Reading a nanobody interface, side chain by side chain

The starting design is a nanobody modelled against the regulator of competence-specific genes from Actinomyces, meeting it with all three CDR loops and one face of the framework. Every structure and binding outcome here is computed rather than measured.

Target: MTPMATDSKDERRSADTALVRELLDGLAPLRCRARAMFGAWMIYVDDKPLCIVDNGEVFIKRSTADALFEGIAQLAPPYPGAKDYWLLDGALLRASPDRVRELVAAVADALPEPKRRPAPPASR

Starting nanobody: EVQLVESGGGLVQAGGSLRLSCAASGSISRINFMGWYRQAPGKQRVVVASIDDLGDTIYSNSVKGRFTISRDNAKNTVYLQMNSLKPEDTAVYYCWLSNEEDDEYWGQGTQVTVSS

Predicted starting complex, target first:
């Protein structure tokens, strides 16, 4: 028979949509976009996959900028079986959007360029 | 409507290899992510690997180094090369994708069984 029902698009979007919007607003003027990824959100910065938002939490990809996160974030997998990302403290996200933007910008600079040219976005 | 068709599953001895394929057809907006997840009996469904439209890949720790995901954008097809298979890899493997409008689609699954 068919596999068990998976989470619906509407359910996932409702759970984290406000957080993603607030995150993207705080990251301006960094060039960002969000894409649905298996019940979570992937946040791209300069076309580099950089943050995962899942279940109300924000995870930032490890990079050569890891030293910036020591003492202010903890390592955790964003979903079962995943490699560790830096899990940001909710208080930091709410109180210090400029600091979050600086951290994200540093990671974006540290991550490699995309292997392919990005396609134009469907909407502006 | 989008249709996902998986193939390549089967029975294999531990240490062996299989290659899964999943072709997407129908009226499809531009595809962002394609990937594979799996579900063993009595276990939750977990992500195995994904690949985005720019070639970036993500693997679960349990398969990294043994499995390789790839995609052929001209054919809207994603592949999973599974090497060094272990009994713990036994599961139903599901193809999935998301498009530029953040719609997600799931395949019906293909059984992979790894005997000791």
């Amino acid at each position: 028979m068919t596999p068990m029902a998976t989470d619906s698009k509407d359910e996932r979007r409702s759970a984290d949509t406000a957080l993603v919007r607030e995150l993207l607003d705080g990251l301006a003027p960094l060039r960002c976009r969000a894409r649905a990824m298996f019940g979570a959100w992937m946040i791209y910065v300069d076309d580099k996959p950089l943050c995962i938002v899942d279940n109300g939490e924000v995870f930032i990809k490890r990079s050569t900028a890891d030293a910036l996160f020591e003492g202010i974030a903890q390592l955790a997998p964003p979903y079962p079986g995943a490699k560790d990302y830096w899990l940001l403290d909710g208080a930091l996200l709410r109180a210090s959007p400029d600091r979050v933007r600086e951290l994200v910008a540093a990671v974006a600079d540290a991550l490699p360029e995309p292997k392919r040219r990005p396609a134009p976005p469907a909407s502006r | 409507e989008v249709q996902l068709v998986e193939s390549g599953g089967g029975l294999v001895q531990a240490g062996g290899s299989l290659r899964l394929s999943c072709a997407a057809s129908g009226s499809i907006s531009r595809i962002n992510f394609m990937g594979w997840y799996r579900q063993a009996p009595g276990k939750q469904r977990v992500v195995v690997a994904s690949i985005d439209d720019l070639g970036d890949t993500i693997y679960s720790n349990s398969v990294k180094g043994r499995f390789t995901i790839s995609r052929d954008n001209a054919k809207n097809t994603v592949y999973l090369q599974m090497n060094s298979l272990k009994p713990e890899d036994t599961a139903v493997y599901y193809c999935w994708l998301s498009n530029e409008e953040d719609d997600e689609y799931w395949g019906q699954g293909t059984q992979v069984t790894v005997s000791s």

Numbering runs sequentially along each chain, without an antibody scheme. The binder's F33, Y37, V47 and W96 cover a largely nonpolar patch formed by target M37, F38, M42, Y44 and Y79. CDR2 reaches the target's proline-rich tail, while CDR3 hydrogen bonds to the target backbone at A36, F38 and G39. Mutations are always in the binder, and each variant is compared with the parent sequence, the best design so far.

We begin with D52N+L54I in CDR2. D52 hydrogen bonds to target Y44, while L54 rests against target P114 and P118 and pairs its backbone with that of R116. Think of this pair as a downgrade to predicted binding. The variant cannot be placed reliably on the target. Losing a charge or moving a side-chain branch could disturb the loop, but this comparison cannot separate the two.

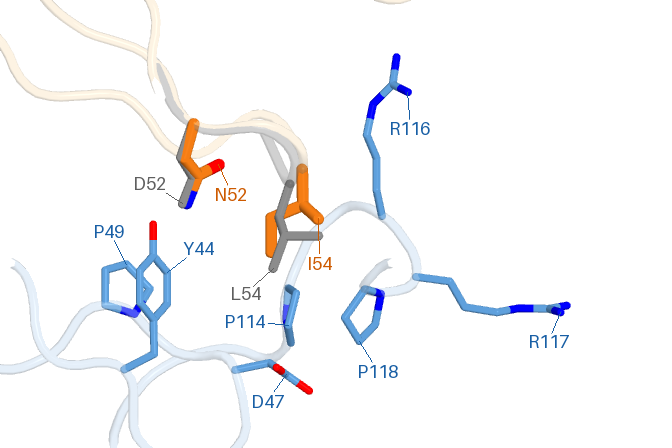
D52N+L54I overlaid on the parent pose near target Y44 and P114, with old side chains gray, new ones orange and target residues blue. These views use one predicted model apiece and draw its polar contacts as dashes; a bond that most other predictions lack is treated as absent in the text.

N32T changes a CDR1 asparagine that lies against target R35. Checked in silico, it looks like a downgrade, with no dependable pose. Threonine is shorter and branches near the backbone, so it may fit this loop less well.

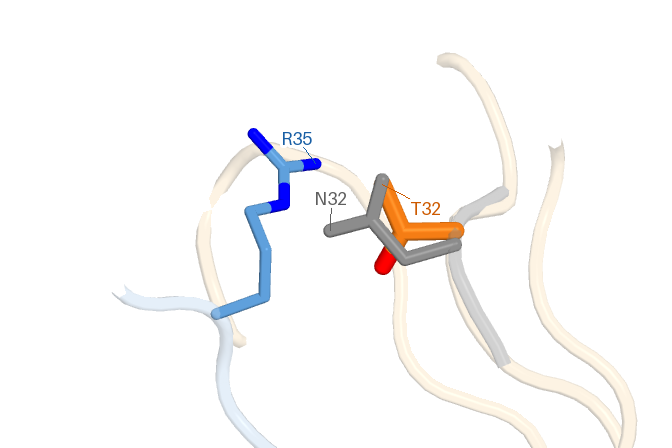
N32T beside target R35.

R30Q+D53S replaces an arginine touching target A119 and an aspartate grazing target R116. With these changes, predicted affinity falls. The new contacts are unresolved. Removing an acid near the basic tail may hurt, though either mutation could be responsible.

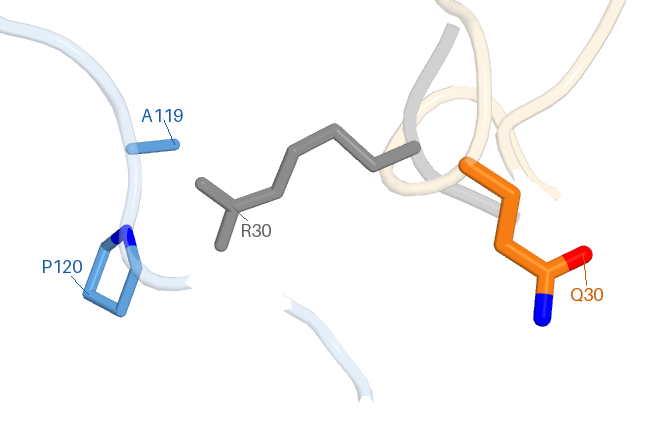
R30Q overlaid on the parent pose, with target A119 and P120.

S98E alters a CDR3 serine that hydrogen bonds to the backbone of target A36. Think of it as a downgrade to modelled binding. No clear pose emerges; glutamate is probably too long for this spot, and it lacks serine's hydrogen-bond donor.

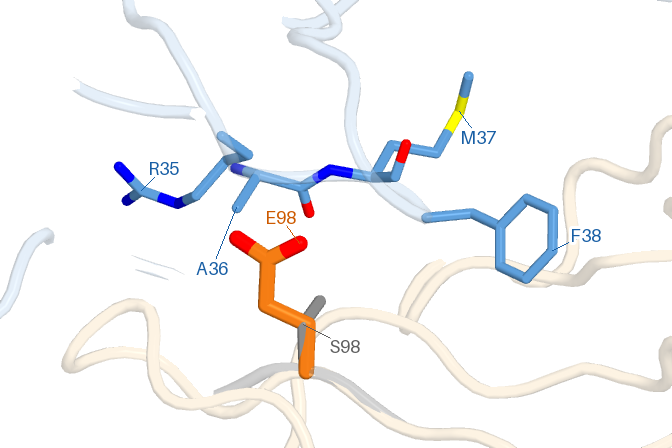
S98E overlaid on the parent pose, with target R35 through F38.

D103S changes a CDR3 residue with no lasting target contact. Checked in silico, it looks like an upgrade, and it joins the parent sequence. The serine has no steady partner either, but the pose shifts and binder N61 gains a hydrogen bond to the backbone of target G81. Local contacts do not explain the gain. Removing a charge from the acidic run E100 to E104 may let the loop settle differently.

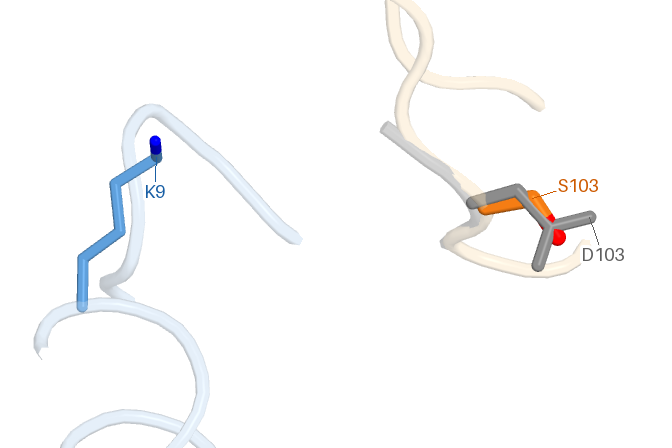
D103S with target K9.

In R30S+D56E, the outgoing arginine now only brushes target A119, and the outgoing CDR2 aspartate sits against target P49. So modified, the binder's predicted affinity falls sharply, and its placement becomes uncertain. Glutamate keeps the charge, so any harm at position 56 would probably come from extra length, but the loss of R30 may matter too.

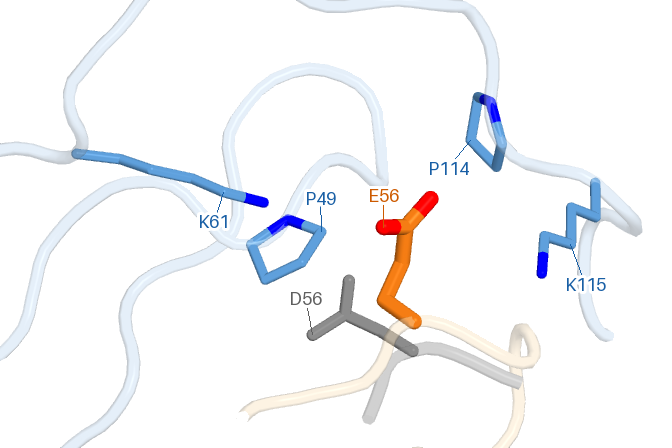
D56E among target P49, K61, P114 and K115.

F33E+S50E replaces a CDR1 ring that contacts target A36, M37, M42 and Y44, and a CDR2 serine that touches target F38. Think of the pair as a large downgrade to computed binding. There is no trustworthy pose to inspect. Burying carboxylates against methionines and aromatic rings costs them their water, a plausible penalty at either site.

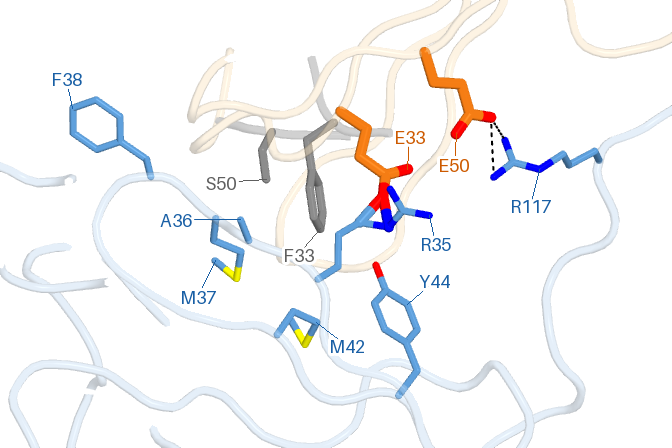
F33E+S50E with target M37, F38, M42 and Y44.

E101D+S103D shortens one CDR3 acid and restores another, at positions lacking stable target contacts. Checked in silico, it looks like a major downgrade, leaving the binding mode undefined. That agrees with the earlier preference for serine at 103 and suggests an effect on loop shape, although E101D may contribute.

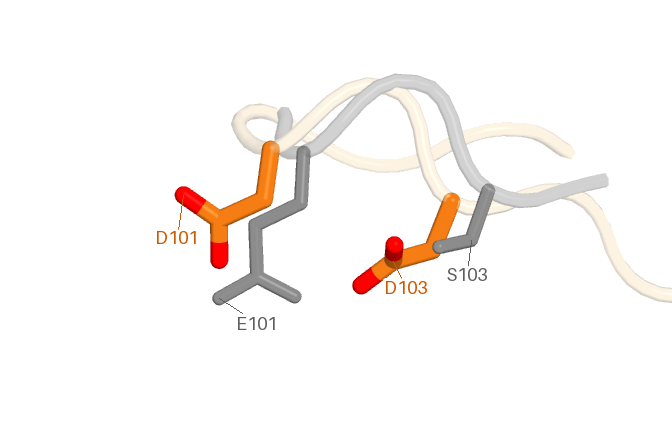
E101D+S103D, with no target residue near enough to draw.

N32Y puts an aromatic ring in place of the asparagine next to target R35. Through this change, expected affinity falls steeply. Tyrosine can stack on arginine, but no reliable pose supports that here, and the ring may simply be too bulky.

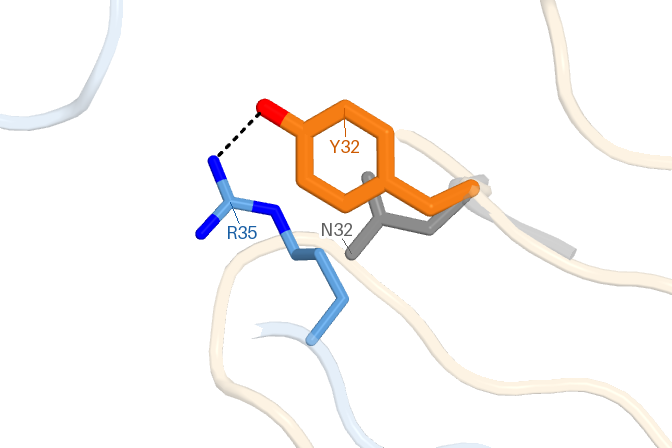
N32Y beside target R35.

I58L+S98N changes a CDR2 isoleucine in light contact with target M37, M42 and Y79, along with the serine bonded to target A36. Think of it as a large predicted downgrade. The complex is too uncertain to give contacts. Both swaps look mild, yet either could upset a close fit, leucine by its different branching and asparagine by its size.

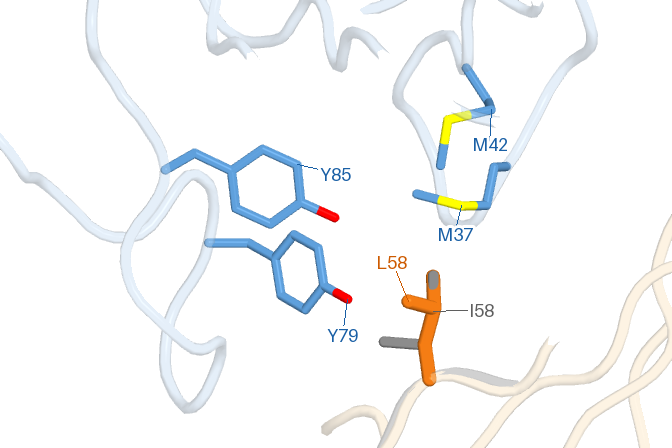
I58L overlaid on the parent pose, with target M37, M42, Y79 and Y85.

N32E places an acid where asparagine meets target R35. Checked in silico, it looks like a severe downgrade. With no settled pose, there is no evidence of a salt bridge. Threonine, tyrosine and glutamate all fare worse here, suggesting that asparagine's particular shape or backbone preferences support CDR1.

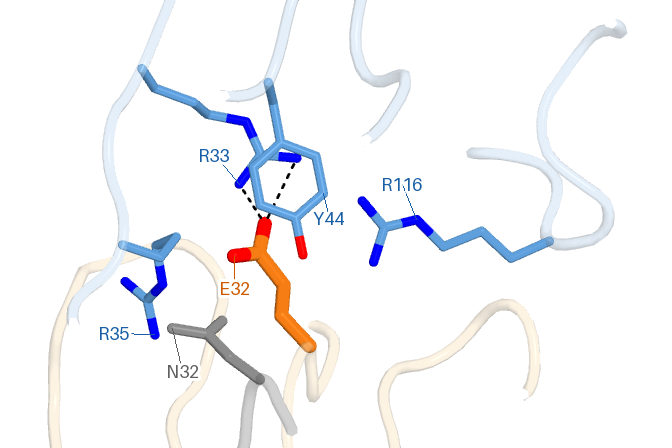
N32E with target R33, R35, Y44 and R116.

S50L swaps the serine touching target F38 for a larger, nonpolar residue. With this mutation, modelled affinity drops a long way, and the binder finds no convincing position. Both variants that enlarge position 50 fare poorly, so space may matter more here than hydrophobicity.

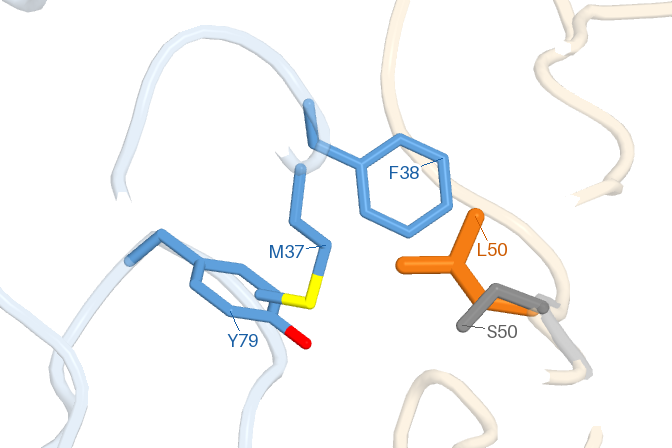
S50L overlaid on the parent pose, with target M37, F38 and Y79.

S98P puts proline where serine bonds to the target A36 backbone. Think of it as a steep downgrade to predicted binding. The pose is unresolved, but proline lacks the hydroxyl and constrains the main chain. Taken with the glutamate and asparagine variants, this suggests a need for a small hydrogen-bond donor.

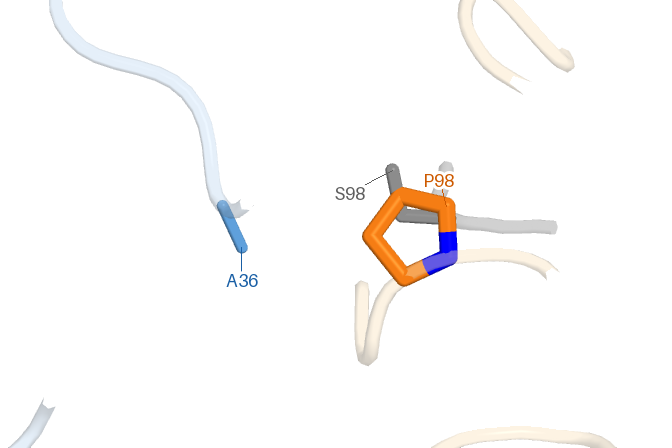
S98P overlaid on the parent pose, with target A36.

L54I+W96Y changes the leucine that meets target P114, R116 and P118, and the CDR3 tryptophan lying on target M37 and F38. Checked in silico, the pair looks like an upgrade, and both enter the parent sequence. Y96 keeps the packing and adds a hydrogen bond to the target F38 backbone, which binder E104 now bonds to as well. I54 touches target P114 and R116 through P118 but loses the backbone pairing. Binder F33 also loses target A36, and binder N61 its bond to target G81. The tyrosine hydroxyl is a plausible source of the gain, though this variant alone cannot establish that.

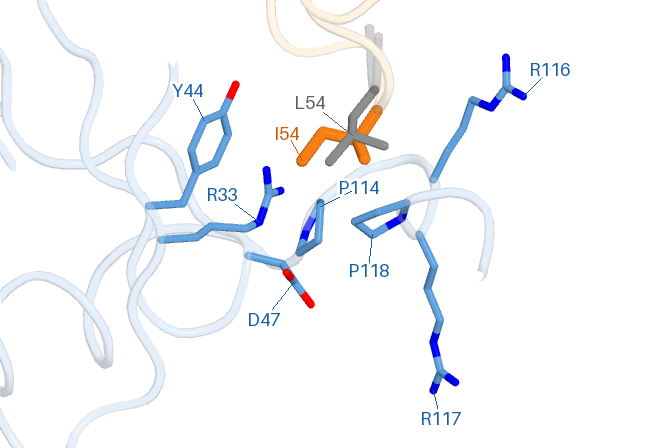
L54I with target D47, P114 and R116 through P118.

D56S+I58R replaces the aspartate against target P49 and the isoleucine skimming target M37, M42 and Y79. Modified this way, the binder loses much of its predicted affinity and has no well-defined placement. Arginine may be unwelcome beside the nonpolar patch, or the acid may be missed near target K61, its salt-bridge partner in the starting design.

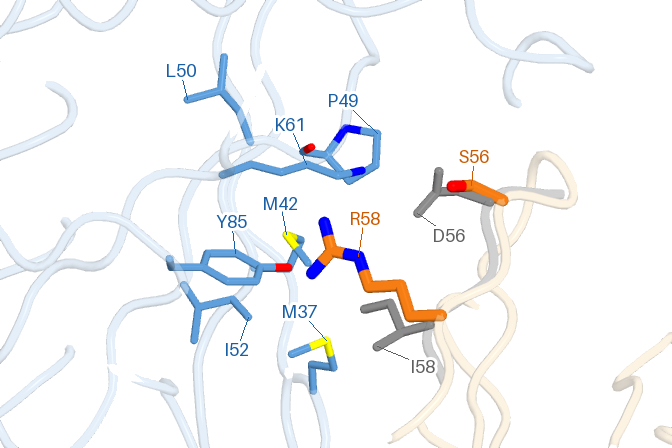
D56S+I58R overlaid on the parent pose, with target M37, M42, P49 and K61.

D102F replaces a CDR3 aspartate that contacts target R35, A36 and W41 and hydrogen bonds to the A36 backbone. Think of it as a large downgrade to modelled binding. The binder adopts a different pose, with F102 against target M37, M42 and P49 and its backbone bonded to target Y44. The ring seems to seek the patch that binder F33 covered, a reminder that new contacts can cost a better overall arrangement.

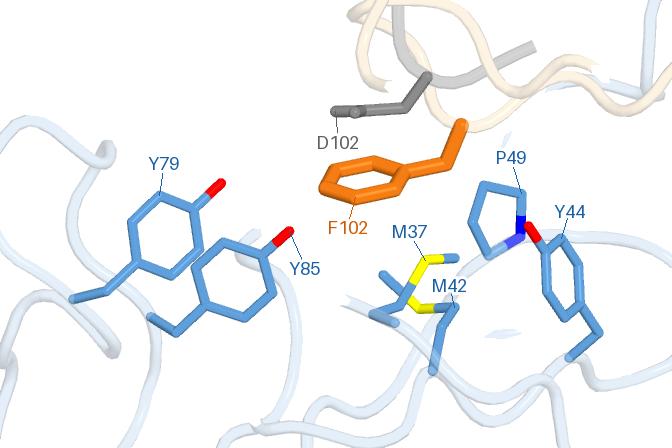
D102F with the parent binder overlaid on the new pose, near target M37, M42, Y44 and P49.

I54L restores leucine where isoleucine lies along target P114 and R116 through P118. Checked in silico, it looks like an upgrade, and it is kept. L54 contacts target D47, P114 and P118 and recovers the backbone bond with R116. Elsewhere, binder R45 gains a bond to the target M4 backbone, while binder E104 comes near the like charge of target D10. Leucine branches farther from the main chain, which probably makes pairing with the tail easier.

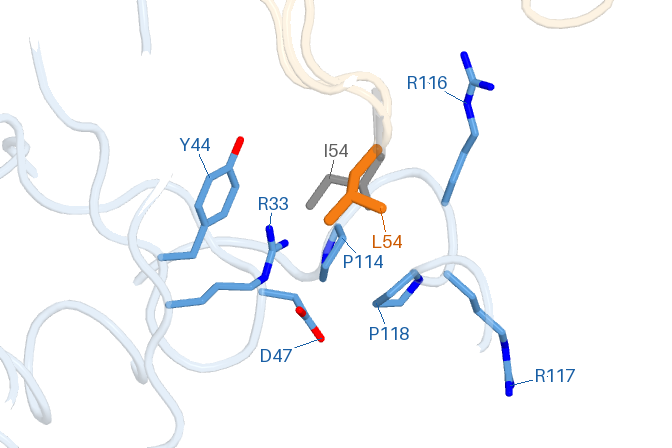
I54L with target D47, P114 and R116 through P118.

The best design overall is therefore W96Y+D103S, predicted to bind far better than the start, with moderate confidence in its modelled interface. With leucine restored, only W96Y separates it from the D103S variant, so the tyrosine earns credit of its own.

Final nanobody: EVQLVESGGGLVQAGGSLRLSCAASGSISRINFMGWYRQAPGKQRVVVASIDDLGDTIYSNSVKGRFTISRDNAKNTVYLQMNSLKPEDTAVYYCYLSNEEDSEYWGQGTQVTVSS

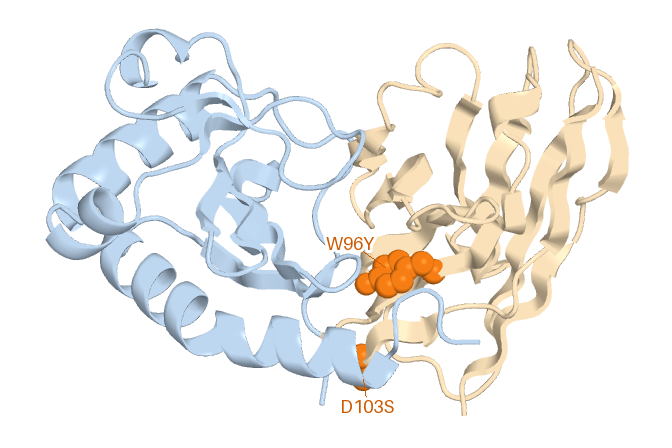
The final complex, with the target pale blue, the binder pale orange and the side chains from W96Y+D103S as orange spheres.

The predictions favor a binder that covers target M37, F38 and M42 with aromatic side chains and hydrogen bonds to the neighboring backbone. On the binder, that means phenylalanine at 33 and tyrosine at 37 and 96, the tyrosines doing both jobs. Small, polar S98 and acidic D102 hold the target A36 backbone, while E104 bonds to the backbone of target F38 and G39 and forms a salt bridge with target R13. In CDR2, they favor leucine over isoleucine at 54 for pairing with the tail, and retain D52 against target Y44. Framework R45, V47 and N61 extend the interface, although they, like Y37 and E104, are never varied.

The predictions also favor keeping asparagine at binder position 32, a small residue at 50 and serine rather than aspartate at 103. They argue against charges facing the nonpolar patch, added bulk at 50 or 98, proline at 98, and a hydrophobic ring in place of the aspartate at 102.